# Designing a minibinder against an actinomycete Nudix protein

The target is a Nudix hydrolase domain-containing protein from Actinomycetota.

Target sequence, possibly a single domain: MPGSGDGWITLASGRVMWGRYGAAGLLLCHRDDKATDRVLLARRAHWVHGGNGLWSVPGGAIDAEESPVEAALREFDEEIGAVPPGWRLAGIHEVVVEPGVWSYHTCCAFVDERPHYDATLSLENDEAQWWTIDELTDLPLFGPFEDALPDLLRILTAER

Starting binder: DDDDDEEKELFDRKIRRIVKVLLKREYYQSKKNPEKLKKTKEFRKEIESYNSDVSQEDLVKKVKEFLKKN

The predicted pose of the binder on its target:
Amino acid sequence: MPGSGDGWITLASGRVMWGRYGAAGLLLCHRDDKATDRVLLARRAHWVHGGNGLWSVPGGAIDAEESPVEAALREFDEEIGAVPPGWRLAGIHEVVVEPGVWSYHTCCAFVDERPHYDATLSLENDEAQWWTIDELTDLPLFGPFEDALPDLLRILTAER
Amino acid sequence: DDDDDEEKELFDRKIRRIVKVLLKREYYQSKKNPEKLKKTKEFRKEIESYNSDVSQEDLVKKVKEFLKKN
Repeated sequence: MPGSGDGWITLASGRVMWGRYGAAGLLLCHRDDKATDRVLLARRAHWVHGGNGLWSVPGGAIDAEESPVEAALREFDEEIGAVPPGWRLAGIHEVVVEPGVWSYHTCCAFVDERPHYDATLSLENDEAQWWTIDELTDLPLFGPFEDALPDLLRILTAER
Repeated sequence: DDDDDEEKELFDRKIRRIVKVLLKREYYQSKKNPEKLKKTKEFRKEIESYNSDVSQEDLVKKVKEFLKKN
């Protein structure tokens, strides 16, 4: 991909963020025939700075001229595995950290199957698993994901 | 041939992901553990010099060993 977004950017506030063009992640959801939703989360590797050992949405930096959905799909493929064919976008949640400069996008998508994802070759994640929404209350969640969760659930429950 | 091009693309993707991890570590080392920074930079240069003769599995194992020790 031309124009890698990998790199640090300093915002007007002085905050330093990874990703020159913002970041995106892919929240996959499977709804079974009993209307139980399960989402795919990854446990941040123990050597990752910030939130190591906590569960979150897999994601990373957006590359130049990449849409948030394109970035989310690419990052998922690179770190977790193949997105099931037939996925469909339910919505995008955006956290604007600095308007016009830096946002984090969570792309919510439904799938018709729940593959097992082996994180053995992942460098940034130690584990990936499907969890029911109820089970999330028992997990140690990455703070930004936990903060976004009510909005993410609204996106998922609006999908009929 | 076509198989070689696909294998090279997958290898290049893995290298980019490793380099990303090391650059992030260098950033934090520069702030908290500057004595380790030179070793991490040298390791990153070594990683950047590899070609697809190295299997991805061996590459990941090497990187994880480095991260564990440093």

Nothing here was measured in a lab: every structure and outcome is a computed prediction.

## Around the target's His49 and Glu78

Trial 1 is Tyr28Thr, at a binder tyrosine that rests against the target's Trp8 and His49. Compared with the reference (the best design so far, here the starting one), the change is expected to make little difference, and it is not kept. Thr28 leaves Trp8 but hydrogen-bonds to His49, which may offset the missing ring. Elsewhere, the binder's Leu23 reaches the target's Trp18, while some contacts with target Leu121 and Glu124 disappear.

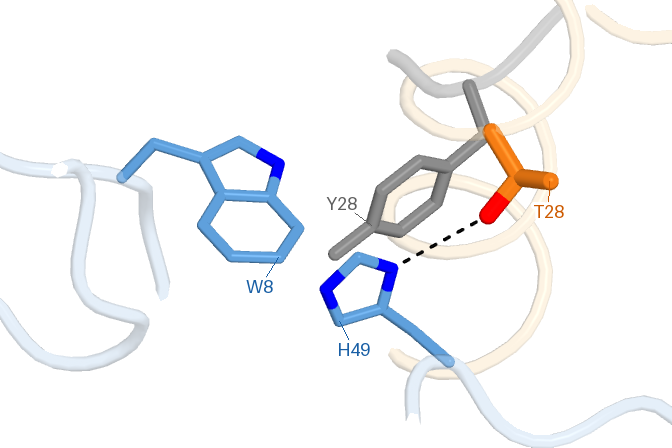
Tyr28Thr beside the target's Trp8 and His49, with the old side chain gray, the new one orange and target residues blue. Each close-up shows one of several predicted models, with close polar atoms joined by dashes; the discussion ignores those that don't recur across predictions.

Trial 2 combines Arg13His/Glu57Phe/Lys64Tyr. In the reference, Arg13 forms salt bridges with the target's Asp77 and Glu78, and Glu57 grazes its Leu121. Lys64 lies against target Trp47 and hydrogen-bonds to the Thr120 backbone. The set is expected to hurt badly. No reliable binding arrangement emerges, so the contacts cannot tell us which change is responsible.

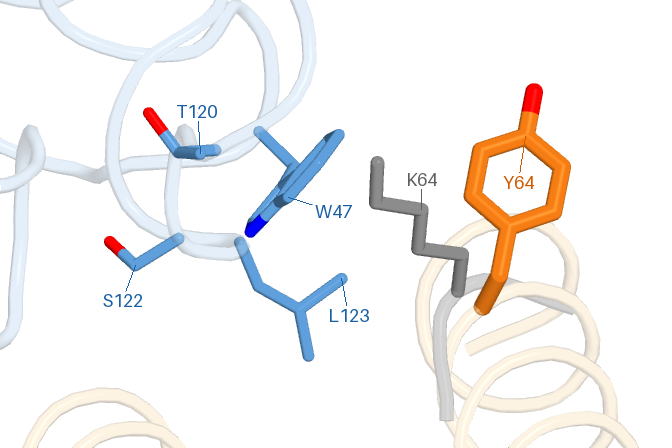
Lys64Tyr with the target's Trp47, Thr120, Ser122 and Leu123.

Trial 3 makes Arg13Ile alone, replacing the arginine paired with the target's Asp77 and Glu78. This is expected to help, and it becomes the reference. Ile13 gives up the salt bridges and sits against Glu78. Exposed ion pairs often contribute little because water competes for them, so a compact nonpolar contact may be the better trade here.

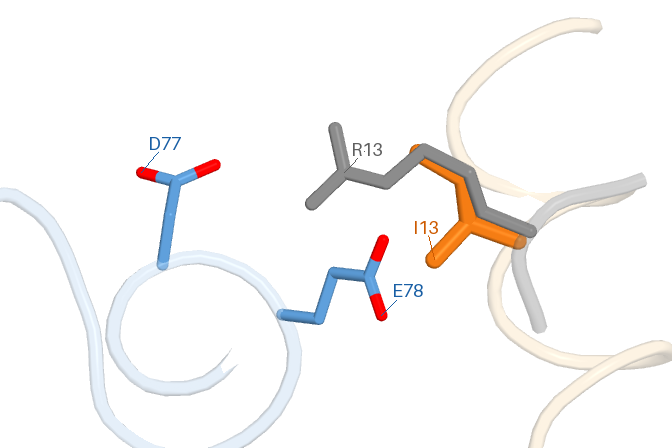
Arg13Ile next to the target's Asp77 and Glu78.

Trial 4 is Arg17Lys/Gln56Ala/Val60Lys. The binder's Arg17 forms salt bridges with the target's Glu75, Glu78, Glu79 and Glu124, despite the like charge of target Arg74 nearby. Gln56 has no stable partner, and Val60 touches target Leu121 and Leu123. Together the changes are expected to hurt severely.

Lys17 still touches Glu78 and pairs with Glu79, but loses Glu75 and Glu124. Lys60 stays on Leu121, adding a hydrogen bond to its backbone, and leaves Leu123. Ala56 makes no lasting contact. Lysine's small charged tip may be unable to span the acids as arginine's broad guanidinium group does, though the other changes could share the blame.

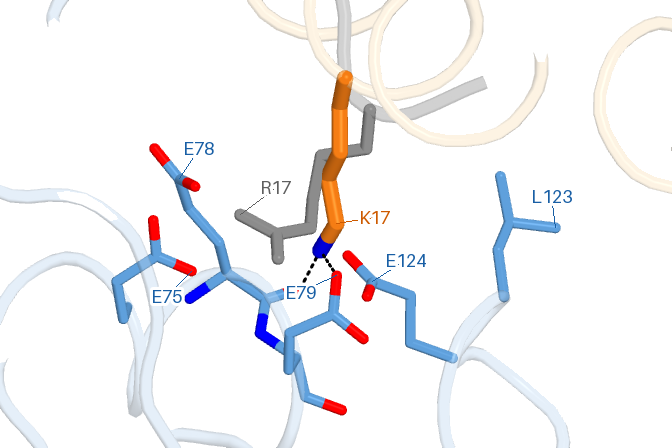
Arg17Lys among the target's Glu75, Glu78, Glu79, Leu123 and Glu124.

## The target's Trp18 and acidic helix

Trial 5, Asp3Glu/Leu23Val/Lys68Asn, changes three binder residues that have no consistent contact with the target. The combination is expected to help, so all three join Ile13 in the reference. Val23 now leans on the target's Trp18 and Asn68 hydrogen-bonds to its His46, while Glu3 remains unengaged. The new contacts plausibly extend the interface, but no single change can be credited.

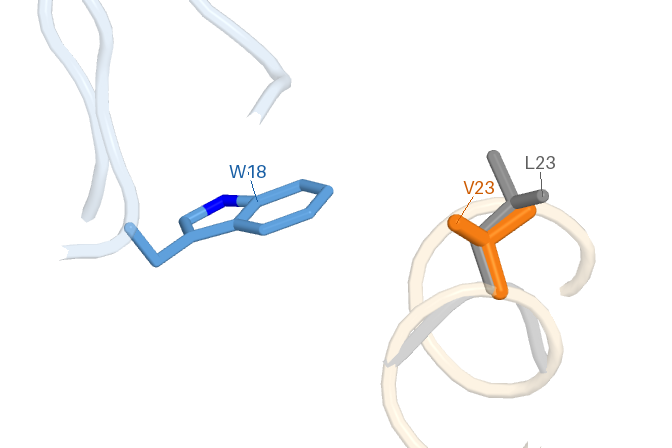
Leu23Val beside the target's Trp18.

In trial 6, Arg17Ala removes the binder side chain that bridges the target's glutamate cluster. It is expected to hurt a great deal. Ala17 only brushes Glu79, and an added contact between binder Val60 and target Leu123 does not compensate. Unlike Arg13, this arginine appears essential, probably because it joins the target's acidic helix to the loop carrying Glu124.

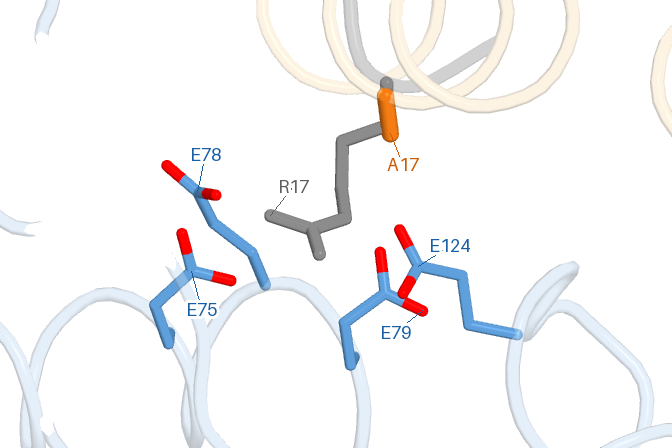
Arg17Ala facing the target's Glu75, Glu78, Glu79 and Glu124.

Trial 7 is Asp12Ala, at a binder position with no regular target partner. The expected effect is negligible, and the reference stays. Ala12 is likewise out of contact, which probably explains the tolerance.

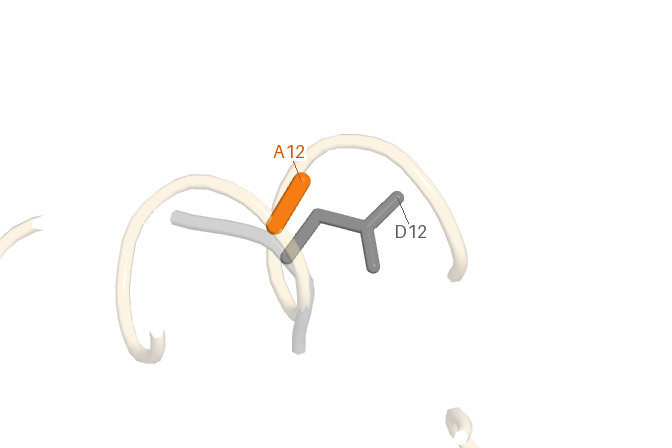
Asp12Ala, with no target residue close enough to draw.

Trial 8 brings together Lys24Tyr/Tyr27Glu/Val60Ile. Lys24 lies along the target's Trp8 and Trp18 and pairs with its Glu124. Tyr27 also touches Trp8, and Val60 touches target Leu121. These changes are expected to hurt heavily, and the binder can no longer be placed with confidence. Losing a positive charge and adding a negative one near an acidic surface could be the cause, as could disturbing the packing around Trp8.

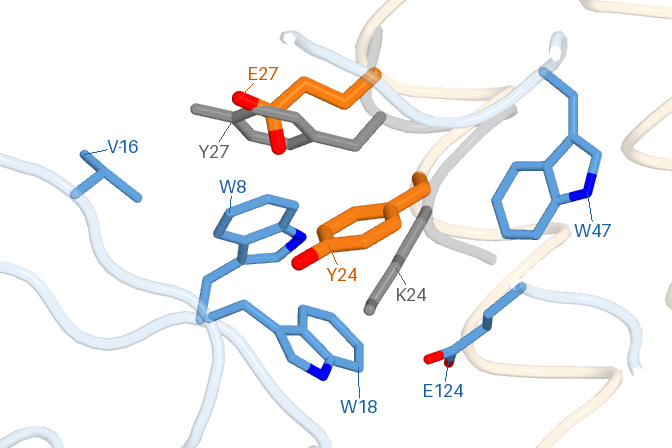
Lys24Tyr/Tyr27Glu with the target's Trp8, Val16, Trp18, Trp47 and Glu124.

## The target loops carrying Leu121 and Trp47

Trial 9 makes Glu57Met, where the binder's glutamate just skims the target's Leu121. It is expected neither to help nor to hurt, and is not carried forward. Met57 does settle against Leu121, but this peripheral contact apparently adds little.

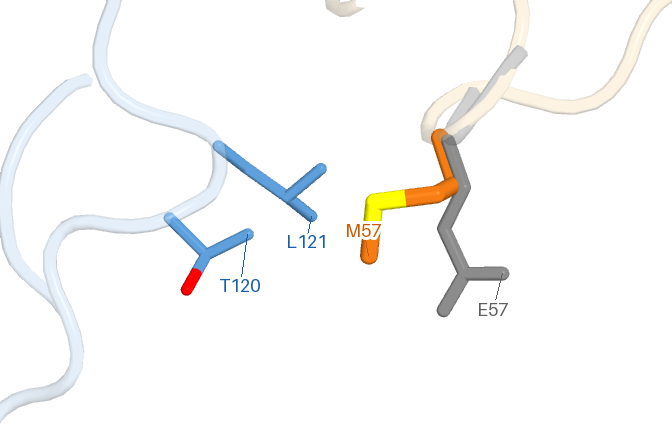
Glu57Met near the target's Thr120 and Leu121.

Trial 10, Tyr28Leu, returns to the binder ring lying on the target's Trp8 and His49. The change is expected to hurt. Leu28 keeps touching His49 but loses Trp8. Threonine lost Trp8 too, yet supplied a hydrogen bond that leucine cannot. The position may therefore need either a ring that reaches Trp8 or a polar partner for His49.

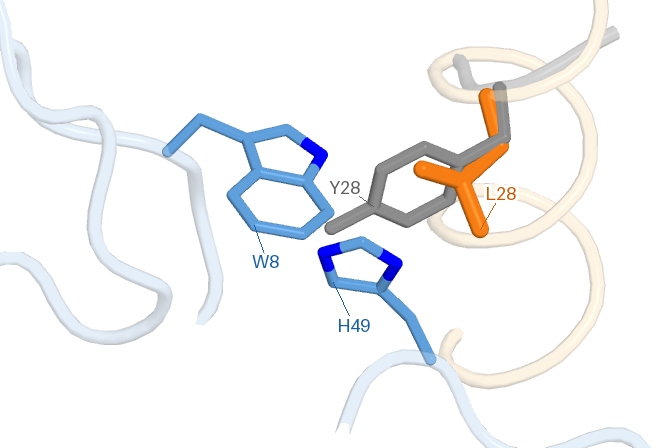
Tyr28Leu beside the target's Trp8 and His49.

Trial 11 is Val21Phe, enlarging a binder residue that sits against the target's Glu124. This one is expected to hurt. Phe21 touches more of the target, reaching Trp47, Val48 and Leu123 as well as Glu124. However, the binder's Lys20 loses target Trp18 and Glu124, pairing with Asp6 and moving near the like-charged Arg74. Binder Arg25 also gains a hydrogen bond to the target's Trp47 backbone. The bulky ring seems to disturb its neighbors at a cost greater than the added contacts repay.

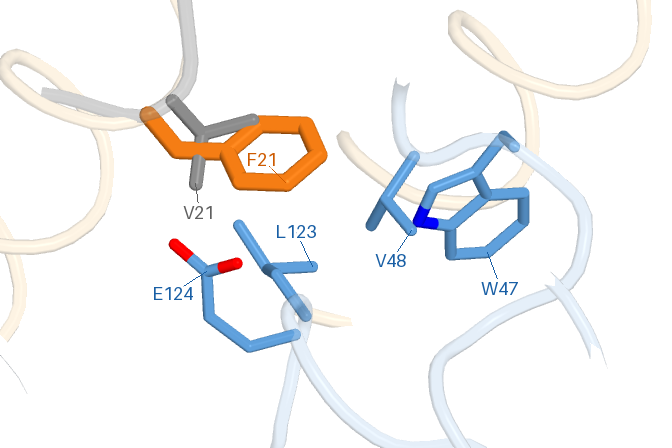
Val21Phe among the target's Trp47, Val48, Leu123 and Glu124.

Trial 12 combines Ile18Ala/Lys24Ala/Glu57Leu. Ile18 rests on the target's Leu123, Lys24 engages its Trp8, Trp18 and Glu124, and Glu57 is at the edge of its Leu121. The trio is expected to hurt greatly, leaving no dependable model of the complex. Since position 57 tolerated methionine, the two truncations are the likelier culprits.

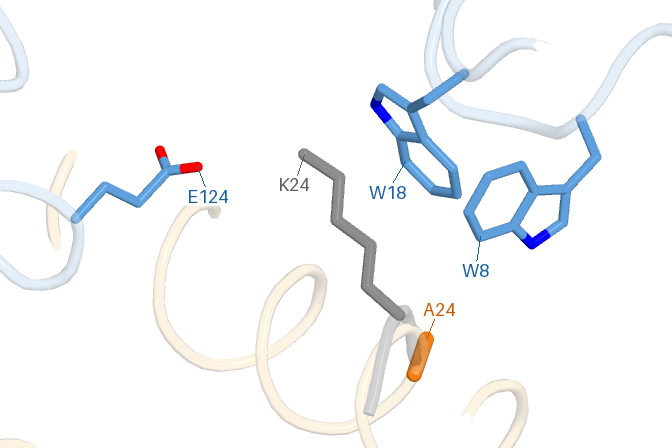
Lys24Ala laid onto the reference's pose, with the target's Trp8, Trp18 and Glu124.

In trial 13, Gln56Met replaces a binder residue only marginally in contact with the target's Leu121. No real effect is expected, so the reference stands. Met56 is equally marginal, suggesting that this position is too far out to matter much.

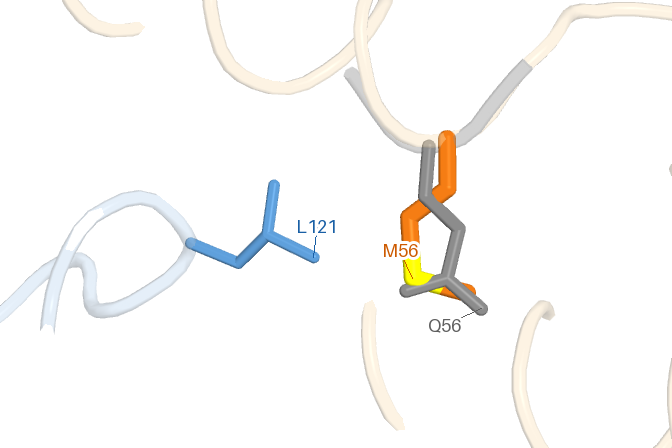
Gln56Met near the target's Leu121.

## The binding face of the binder's first helix

Trial 14 makes Lys24Ser alone, shortening the side chain that runs past the target's Trp8 and Trp18 to its Glu124. It is expected to hurt sharply. Ser24 retains only a faint touch on Trp8, and binder Arg17 also stops packing against target Glu79. Lysine probably does two jobs here: its hydrocarbon stem covers the tryptophan rings while its amine pairs with the acid. Serine is too short for either.

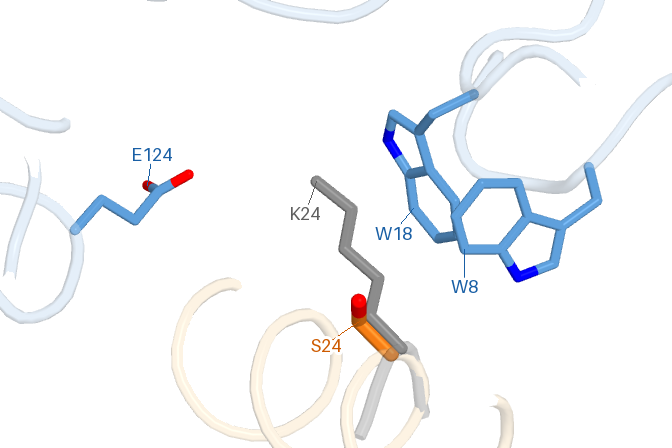
Lys24Ser with the target's Trp8, Trp18 and Glu124.

Trial 15 is Ile18Gln, at the binder residue resting on the target's Leu123. Expect this to hurt considerably. The modelled complex is too uncertain to read contacts from. A polar amide is probably a poor cover for leucine, and the change might also loosen the binder's own helical packing.

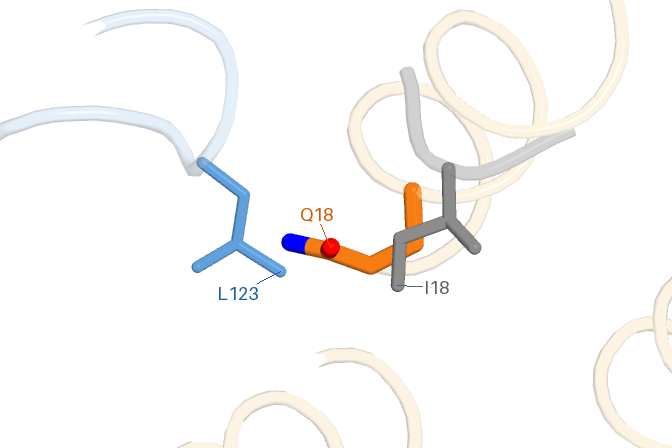
Ile18Gln beside the target's Leu123.

Trial 16 combines Lys24Arg/Tyr28Phe/Leu67Phe. Lys24 contacts the target's Trp8, Trp18 and Glu124, Tyr28 its Trp8 and His49, and Leu67 its Trp47. Although each change is chemically conservative, the set is expected to hurt badly. No trustworthy placement results, so the cause is unresolved. Larger side chains at 24 or 67 may simply not fit.

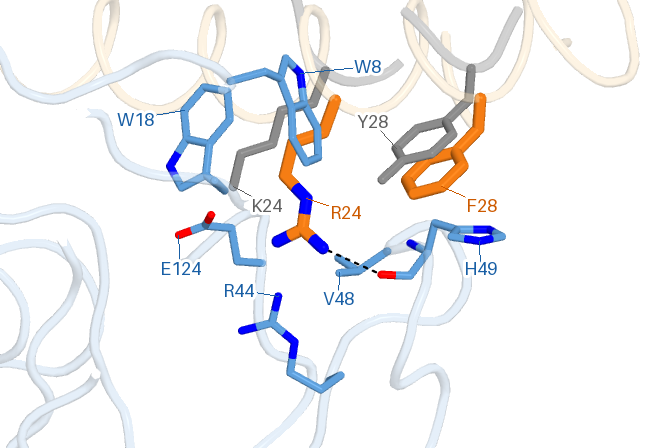
Lys24Arg/Tyr28Phe with the target's Trp8, Trp18, Arg44, Val48, His49 and Glu124.

Trial 17, Arg17Glu, reverses the charge of the binder residue amid the target's Glu75, Glu78, Glu79 and Glu124. It is expected to hurt severely, and no convincing binding mode remains. Repulsion from those glutamates likely compounds the loss of salt bridges already seen with alanine.

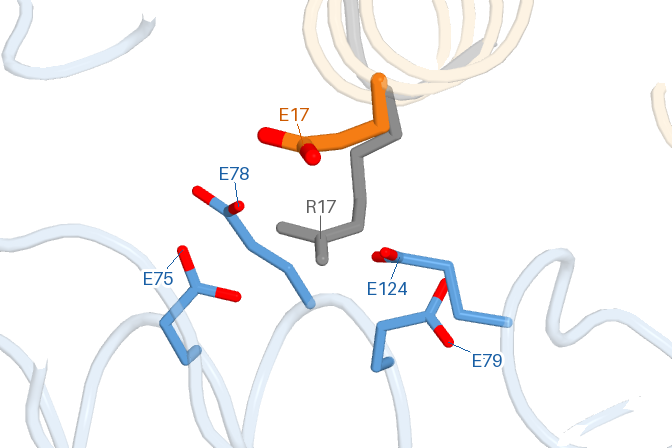
Arg17Glu laid onto the reference's pose, facing the target's Glu75, Glu78, Glu79 and Glu124.

## What this target wants

The best design is the reference from trial 5, carrying Asp3Glu/Arg13Ile/Leu23Val/Lys68Asn. It is predicted to be far better than the starting binder, and its interface is modelled with confidence.

Final binder: DDEDDEEKELFDIKIRRIVKVLVKREYYQSKKNPEKLKKTKEFRKEIESYNSDVSQEDLVKKVKEFLNKN

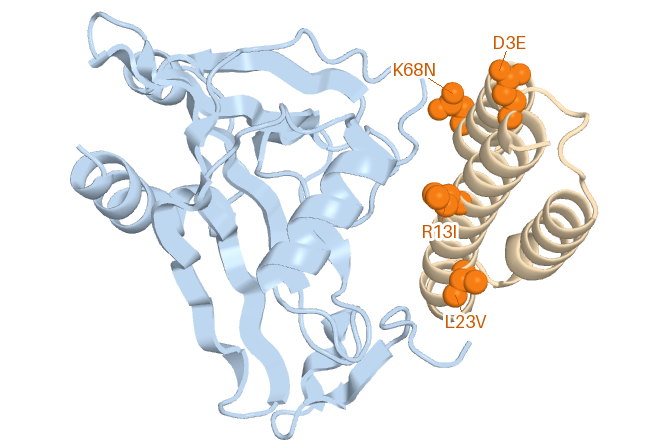
The final complex, with the target pale blue, the binder pale orange and side chains that differ from the start shown as orange spheres.

The predictions favor long, positive side chains where the binder's first helix meets the target's acids: Arg17 in the glutamate cluster, and Lys24 across the tryptophans to Glu124. Every variant that replaced either fared much worse. Binder Lys20 also pairs with target Glu75 and Glu124, though it was never changed.

Around these, the predictions favor nonpolar side chains of modest size: Ile18 on the target's Leu123, Val21 on its Glu124, and isoleucine over arginine at position 13, beside its Glu78. Binder position 28 does best with tyrosine or threonine. Val23 against target Trp18 and Asn68 against target His46 are supported only as part of a group. On the binder's third helix, Val60, Val63, Lys64 and Leu67 contact the target's Thr120–Leu123 loop and Trp47, but none was tested alone.

The predictions argue against shortening binder residues 17 or 24, placing an acid at 17, making 18 polar, adding bulk at 21, or using leucine at 28. The single changes at 12, 56 and 57 offer no predicted gain, even where one adds a contact.